Bacterial DNA mismatch repair protein MutS, or possibly a single domain of it, presents a mixed surface here. An exposed strand offers backbone hydrogen bonds, nonpolar and aromatic side chains form a greasy patch, and several glutamates make the surroundings acidic. A binder has to satisfy all three at once. Everything below about structure and binding was computed; nothing was measured.

The target sequence: MSDKYEVQEYPINGMLDLHAFKPNEINSLIPEYITECINRNIVEIRIIHGKGKGVLRRGVHAILERDPRVISFEMAKDRSSWGATIVHLTPAL

The starting nanobody: QVQLQESGGGLVQAGGSLRLSCAASERSLSTYTVGWFRQAPGREREFLAQISWSRFKVYYAESVKDRTTISRDNAKNTVYLEMNNLNADDTGIYFCAATDGDPPPDPDEMDYWGQGTQVTVSS

Here is the predicted structure of the unmutated complex.
């Protein structure tokens, strides 16, 4: 019997929407996404975590604080309803 | 050598959900593609889902794609399979397997296999 399957790829374009992933994977997901972005010379990324109760946001911020490739991060201010963090990364090299 | 161990199997009622874990000892899974397969008695192993070493490319068998999610947490050295809306045809032994690179889903491409965990769906 031939097995038919679907392939799903997540684009590496500087925008990481955490709603596309399970919450239990963010601790490794975010550093790996940063690696992929740096490899592509993308040094400003947007992580979408939502506005909710802030649990996911605080988890994201904790991960960013301990990653040495992160120069700085701040809450996105251009869309108060979106719940996103802007991250500035050290370039490759 | 990568030693894989599945957990989370057991008896589940029809309509329920399954969450399996595939943990590795001795070596990190972060450089391995990991797949989930199952085998009912008297049948060949059936592909369910596979996640690339980079995690940004995943494969799902068409027959289960609408109710199945594969994910990885490299910090915990674990790959997960979730499957919802279970029925009797989901009964079988569930295996995780790992390999280098990112081959198409195929049992013959897998280098390392877990021992399997039994899942039994009751009505």
């Amino acid at each position: 019997m031939s097995d038919k399957y679907e392939v799903q790829e997540y684009p590496i374009n500087g925008m990481l929407d955490l709603h596309a992933f399970k919450p239990n994977e963010i601790n490794s997901l975010i550093p790996e996404y940063i690696t992929e972005c740096i490899n592509r010379n993308i040094v400003e990324i947007r992580i979408i975590h939502g506005k909710g109760k802030g649990v996911l946001r605080r988890g994201v911020h904790a991960i960013l604080e301990r990653d040495p490739r992160v120069i700085s991060f701040e809450m996105a201010k251009d869309r108060s309803s979106w719940g996103a963090t802007i991250v500035h990364l050290t370039p490759a090299l | 050598q990568v030693q894989l161990q599945e957990s989370g199997g057991g008896l589940v009622q029809a309509g329920g959900s399954l969450r399996l874990s595939c943990a590795a000892s001795e070596r990190s899974l972060s450089t391995y593609t990991v797949g989930w397969f199952r085998q009912a008695p008297g049948r060949e192993r059936e592909f369910l889902a596979q996640i690339s070493w980079s995690r940004f490319k995943v494969y799902y068998a068409e027959s289960v794609k609408d109710r199945t999610t594969i994910s990885r947490d490299n910090a915990k050295n674990t790959v997960y399979l979730e499957m919802n809306n279970l029925n009797a045809d989901d009964t079988g032994i569930y295996f995780c397997a790992a390999t280098d690179g990112d081959p198409p889903p195929d049992p013959d491409e897998m280098d390392y296999w877990g021992q399997g965990t039994q899942v039994t769906v009751s009505s």

Numbering runs sequentially along each chain. The binder worked mainly through CDR2, which lay along target residues K4 to Y10. There, binder F56, V58, Y60 and E62 made backbone-to-backbone hydrogen bonds with Y10, Q8, E6 and K4. Binder R55 formed salt bridges with target E25 and E32, and F56 sat among Y10, I12, F21, L29 and Y33. From CDR3, P105 rested on target Y5. This nanobody was the first lead.

## Candidate 1: K57T and P105V

Two contacts changed. In CDR2, K57 lay against target V7 and E9 and formed a salt bridge with E9; in CDR3, P105 touched Y5. According to the prediction, the two mutations made the binder worse at holding the target, so the starting design remained the current lead. The model gave no pose reliable enough to show new contacts. Threonine cannot replace lysine's positive charge beside E9, which may have contributed, but the pair was not separated.

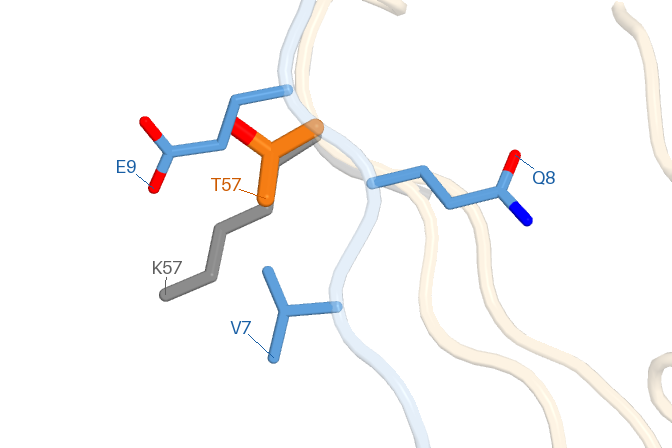
Close-up of K57T beside target residues V7, Q8 and E9, with the old side chain gray, the new one orange and the target blue. Here and below, any dashes link polar atoms that lie close in one sampled model; the text counts only contacts that most of the models share.

## Candidate 2: K57T and V58M

K57T returned, now with its CDR2 neighbor V58M. V58 made a backbone-to-backbone hydrogen bond with target Q8 and also touched its side chain. So here's the deal with this variant: it was predicted to bind the target about the same, and the lead did not change. T57 still met E9 but lost the salt bridge, while M58 kept both the hydrogen bond and the contact with Q8. The backbone bond probably survived because it does not depend on the side chain's identity.

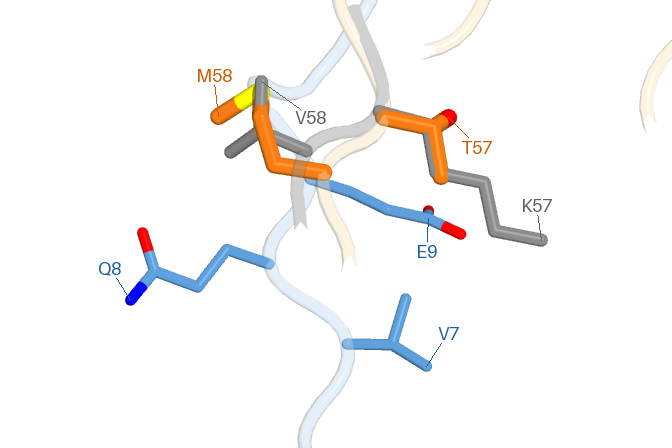
Close-up of K57T and V58M beside target residues V7, Q8 and E9.

## Candidate 3: R55W and P105S

R55, in CDR2, bridged target E25 and E32, hydrogen-bonded to S28 and lay against L29. P105 again covered Y5. For this variant, we'd expect binding to be far weaker than the current lead's, which stayed in place. No trustworthy pose emerged. Tryptophan is large but uncharged, so it could not answer the two glutamates; that is a likely cause, though P105S may have added to the loss.

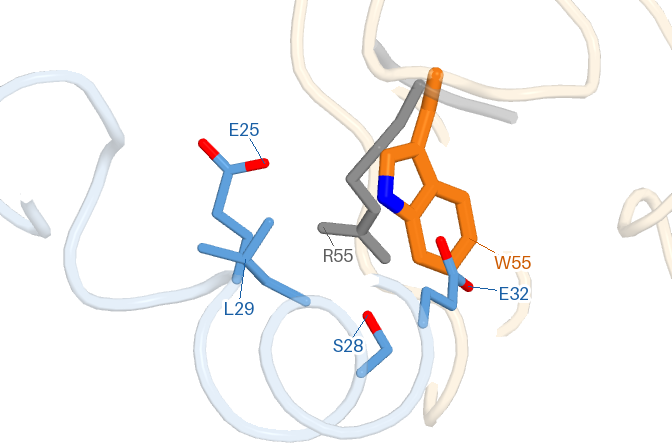
Close-up of R55W laid onto the earlier design's pose, near target residues E25, S28, L29 and E32.

## Candidate 4: S52L and V58M

S52, in CDR2, had no steady contact with the target, while V58 paired with Q8 as before. According to the prediction, this pair made the binder better at holding the target, and it became the current lead. L52 still made no steady contact, and M58 kept its backbone hydrogen bond to Q8 but no longer lay firmly against it. The contacts therefore do not explain the gain, and neither mutation can be given the credit.

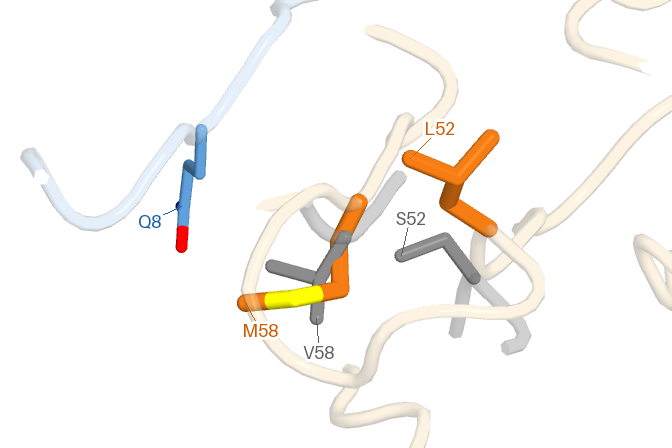
Close-up of S52L and V58M, with target residue Q8.

## Candidate 5: P103G and P105V

Both mutations fell in CDR3. P103 had no steady target contact; P105 touched Y5. So here's the deal with the double mutant: it was predicted to bind the target worse, and the lead from candidate 4 stood. V105 lost the contact with Y5, while neighboring P104 moved onto that tyrosine. The substitute contact evidently did not make up the difference, perhaps because glycine made the loop more flexible.

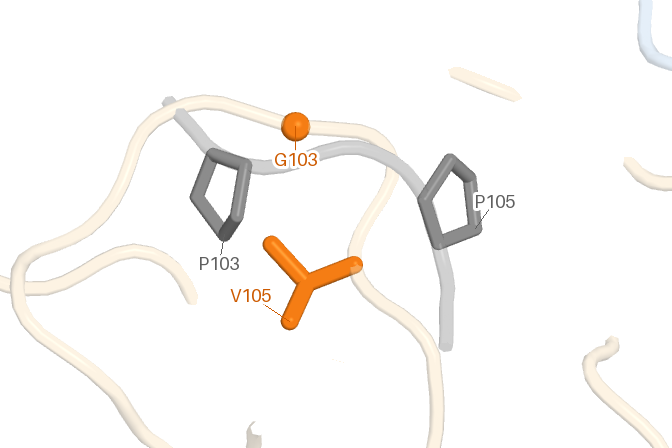
Close-up of P103G and P105V, with the old binder laid onto the new pose and no target residue close enough to be drawn.

## Candidate 6: D100P and G101K

These CDR3 residues had no steady contact with the target. For the D100P and G101K variant, we'd expect binding to be stronger than the current lead's, and it took over as lead. Neither new residue reached the target steadily either, so direct contacts do not account for the gain. The loop lost a negative charge and gained a positive one, which might suit an acidic surface from a distance, but that is only a possibility.

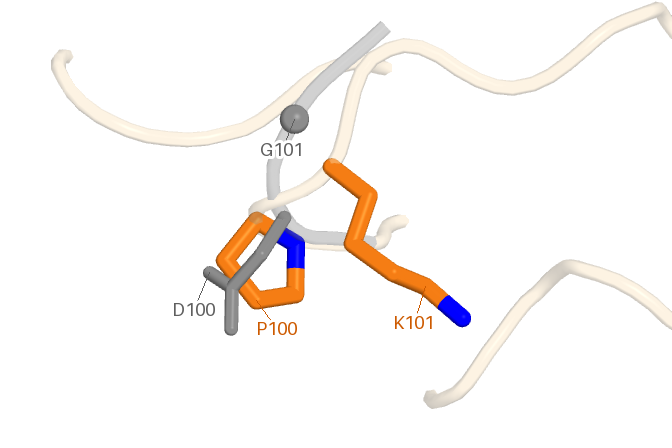
Close-up of D100P and G101K, with the old binder laid onto the new pose and no target residue close enough to be drawn.

## Candidate 7: W53K and F56V

In CDR2, W53 made only a glancing contact with target E36. F56 was far more engaged: it hydrogen-bonded through its backbone to Y10 and filled the space among Y10, I12, F21, L29, E32, Y33 and E36. According to the prediction, the mutations made the binder much worse at holding the target, and the lead remained. No dependable pose was available. Valine is probably too small to fill phenylalanine's place, although W53K was tested alongside it.

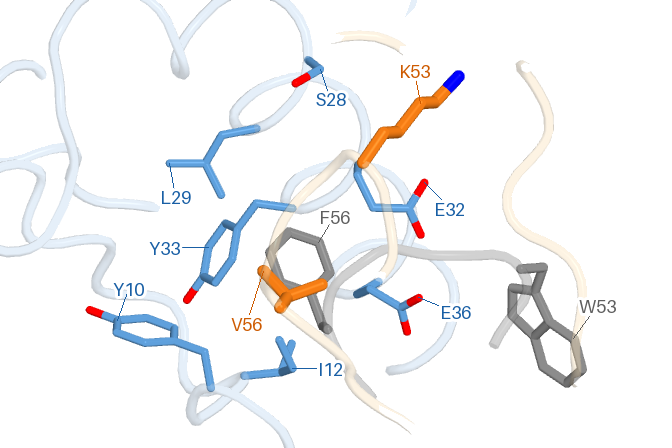
Close-up of W53K and F56V near target residues Y10, I12, S28, L29, E32, Y33 and E36.

## Candidate 8: W53H and F56N

The same two positions changed again, exposing W53's slight contact with E36 and F56's broad nonpolar one. So here's the deal with this version: it was predicted to bind the target far worse, leaving the current lead in place. Again, the pose was too uncertain to read. Asparagine is both smaller and more polar than phenylalanine, a poor match for the greasy patch, but the effect of W53H was not isolated.

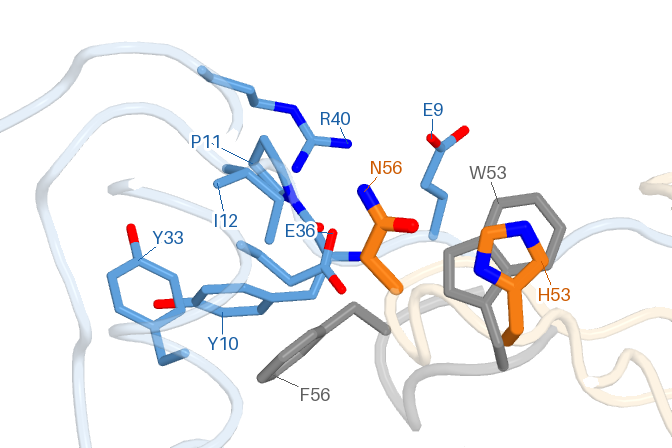
Close-up of W53H and F56N laid onto the earlier design's pose, near target residues including Y10, I12, Y33 and E36.

## Candidate 9: F56V and P105L

Here F56V came with a CDR3 mutation, putting at stake both F56's patch and P105's contact with Y5. For this variant, we'd expect binding to be far weaker than the current lead's, and the lead was kept. The model offered no reliable new contacts. Valine's smaller nonpolar surface is again a plausible cause, with P105L a possible contributor.

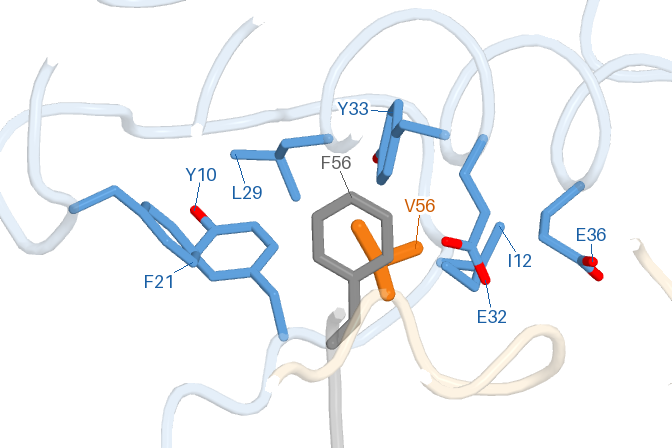
Close-up of F56V near target residues Y10, I12, F21, L29, E32, Y33 and E36.

## Candidate 10: R55L and Y59L

In the current lead, R55 bridged E25 and E32 and hydrogen-bonded to both the side chain and backbone of S28. Y59, also in CDR2, lay against Y5 and V7. According to the prediction, these mutations made the binder far worse at holding the target, and the lead held. L55 kept only a contact with E32, L59 still covered Y5 and V7, and binder E62 lost its contact with Y5. Losing arginine's charge between two glutamates is the likeliest reason.

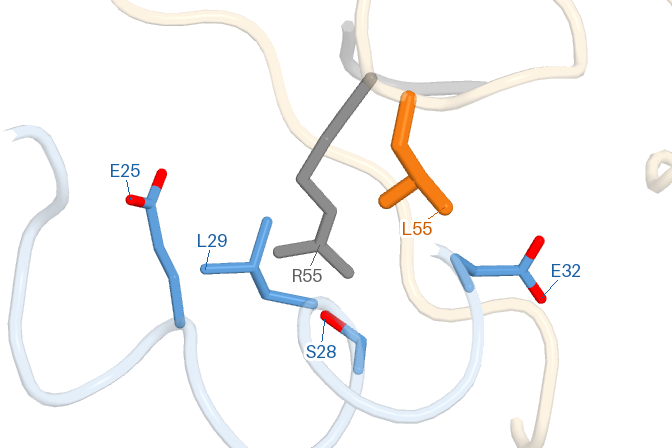
Close-up of R55L near target residues E25, S28, L29 and E32.

## Candidate 11: F56Y and K57L

F56 occupied the greasy patch; K57 now touched V7 and E9 without a salt bridge. So here's the deal with this pair: it was predicted to bind the target far worse, and the current lead was unchanged. No pose could be trusted. Tyrosine keeps the aromatic ring but adds a polar hydroxyl, which may sit badly in a largely nonpolar space. K57L also removed a positive charge near E9, so the causes remain mixed.

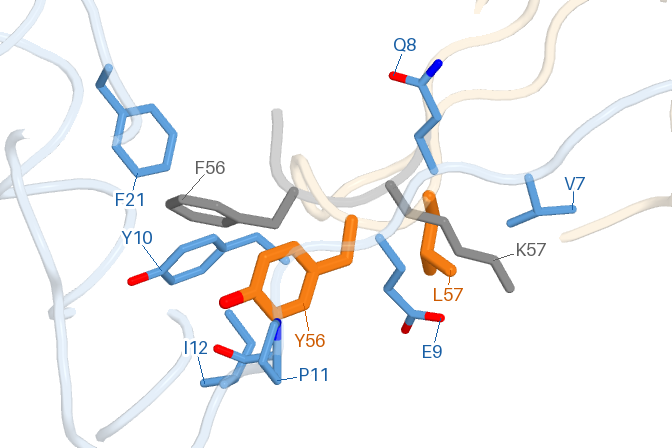
Close-up of F56Y and K57L laid onto the earlier design's pose, near target residues including V7, E9, Y10, I12 and F21.

## Candidate 12: R55Q and K57Q

Both CDR2 mutations replaced a positive side chain with a neutral, polar one: R55 at E25, S28, L29 and E32, and K57 at V7 and E9. For this variant, we'd expect binding to be far weaker than the current lead's, which stayed. New contacts could not be read with confidence. Glutamine can hydrogen-bond but carries no charge, a probable handicap beside these glutamates.

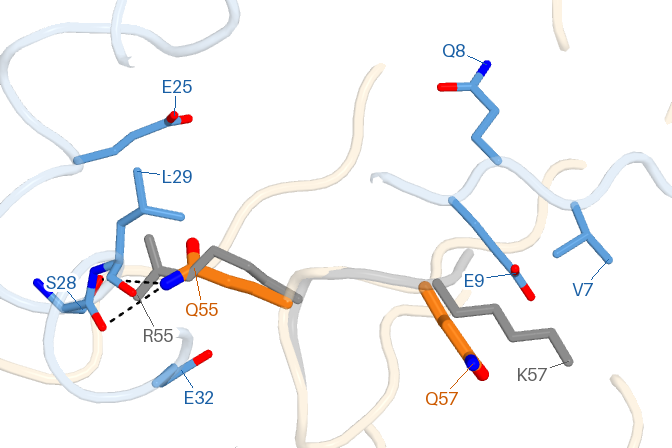
Close-up of R55Q and K57Q near target residues including V7, E9, E25, S28 and E32.

## Candidate 13: S54G and F56L

S54, in CDR2, lay against E36, next to F56's large contact area. According to the prediction, the two mutations made the binder far worse at holding the target, and the lead survived. L56 kept the backbone hydrogen bond to Y10 but touched only I12 with its side chain. G54 had just a marginal contact with E32, and R55 lost its bridge to E25. A new hydrogen bond from binder T69 to target K22 did not compensate. Leucine is nonpolar but lacks the aromatic ring, which may explain the poorer fit.

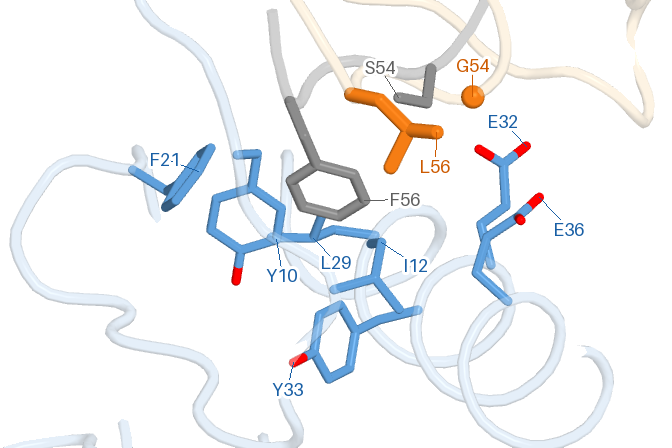
Close-up of S54G and F56L near target residues Y10, I12, F21, L29, E32, Y33 and E36.

## Candidate 14: W53N and P105M

W53's slight contact with E36 and P105's contact with Y5 were tested together. So here's the deal with this combination: it was predicted to bind the target far worse, and the current lead remained. N53 had no steady contact, M105 still covered Y5, and E62 lost its touch on that tyrosine. These modest changes do not fully explain so large a drop.

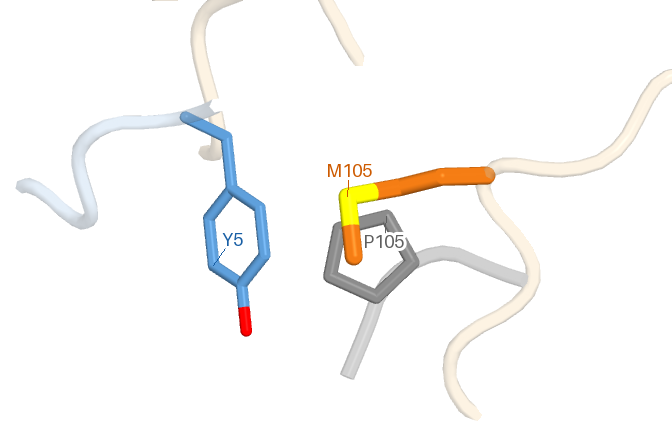
Close-up of P105M near target residue Y5.

## Candidate 15: Y59I and P105F

Both original residues met Y5, and Y59 also reached V7. For this variant, we'd expect binding to be far weaker than the current lead's, so the lead was retained. I59 kept Y5 but lost V7; F105 still met Y5, and binder F47 joined it there. E62 lost its Y5 contact, while binder R19 came near target K22, an unfavorable pairing of like charges. That repulsion may have contributed.

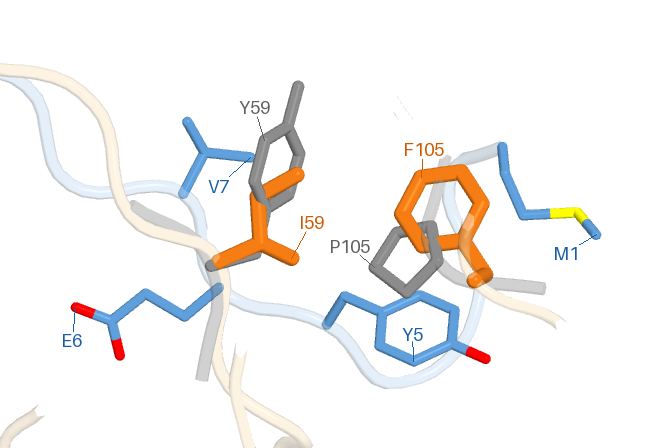
Close-up of Y59I and P105F near target residues M1, Y5, E6 and V7.

## Candidate 16: T33A and R55G

T33, in CDR1, made no steady target contact, whereas R55 held E25, E32 and S28. According to the prediction, this variant was far worse at holding the target, and the lead did not move. A33 remained without contact, and G55 only grazed E32. A new salt bridge between binder E82 and target K22 did not offset the loss. Glycine has no side chain to supply arginine's charge, the most likely reason.

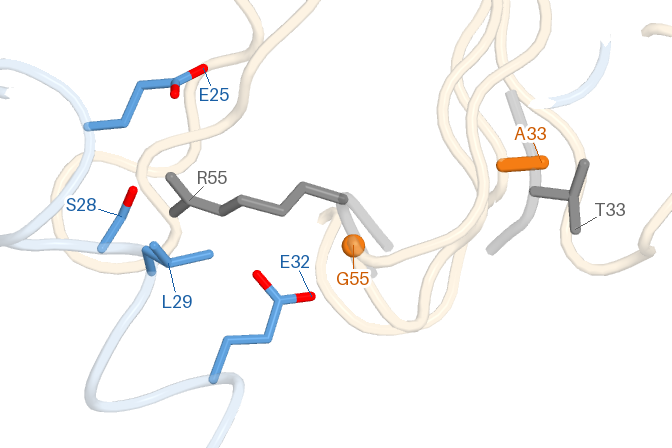
Close-up of T33A and R55G near target residues E25, S28, L29 and E32.

## Candidate 17: F56Y and K57Y

F56Y appeared again, this time with an aromatic residue replacing K57 at V7 and E9. So here's the deal with this variant: it was predicted to bind the target far worse, leaving the lead as it was. The pose was too uncertain to interpret. As before, tyrosine's hydroxyl may suit the greasy patch poorly, and K57Y removed a positive charge near E9.

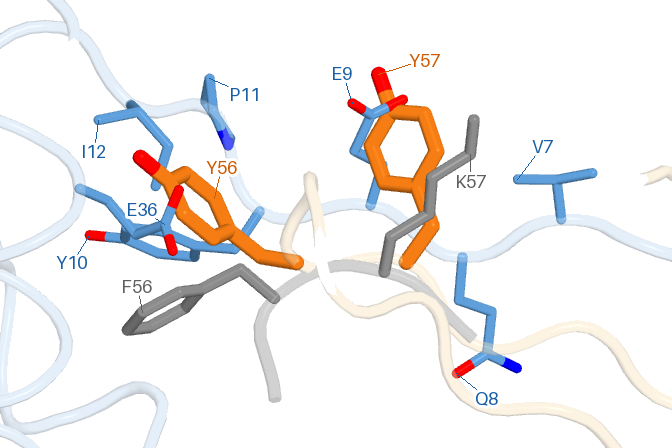
Close-up of F56Y and K57Y laid onto the earlier design's pose, near target residues including V7, E9, Y10, I12 and E36.

## Where the design ended

The overall best was candidate 6, carrying S52L, V58M, D100P and G101K. It was predicted to bind far more strongly than the starting nanobody, with moderate confidence in its interface.

The final sequence: QVQLQESGGGLVQAGGSLRLSCAASERSLSTYTVGWFRQAPGREREFLAQILWSRFKMYYAESVKDRTTISRDNAKNTVYLEMNNLNADDTGIYFCAATPKDPPPDPDEMDYWGQGTQVTVSS

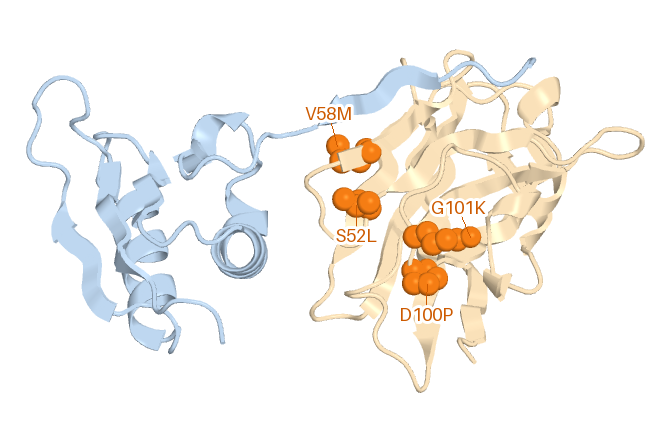
The whole final complex, with the target pale blue, the binder pale orange and the side chains that differ from the start shown as orange spheres.

## What this target wants from a binder

The predictions favor a CDR2 that lies along K4 to Y10 and keeps its backbone hydrogen bonds. At position 55 they favor arginine, facing E25, E32 and S28: tryptophan, leucine, glutamine and glycine all accompanied large losses. At 56 they favor phenylalanine, a large, nonpolar aromatic, over valine, asparagine, leucine or tyrosine. Every one of those tests included a second mutation, so the pattern is strong but not isolated.

Position 58 tolerated methionine, and its backbone bond to Q8 persisted. Position 57 is less settled: threonine was neutral in one pair and part of a loss in another, while leucine, glutamine and tyrosine appeared only in large losses. Lysine is the cautious choice near E9. Keeping Y59 and P105 against Y5 is also prudent, since every replacement came in a weaker pair, even when contact with Y5 remained.

Avoid giving up positive charge beside the glutamates, or placing small or polar side chains in the greasy patch. The gains involving positions 52, 100 and 101 suggest that residues without steady contacts can matter too, though the reason remains open.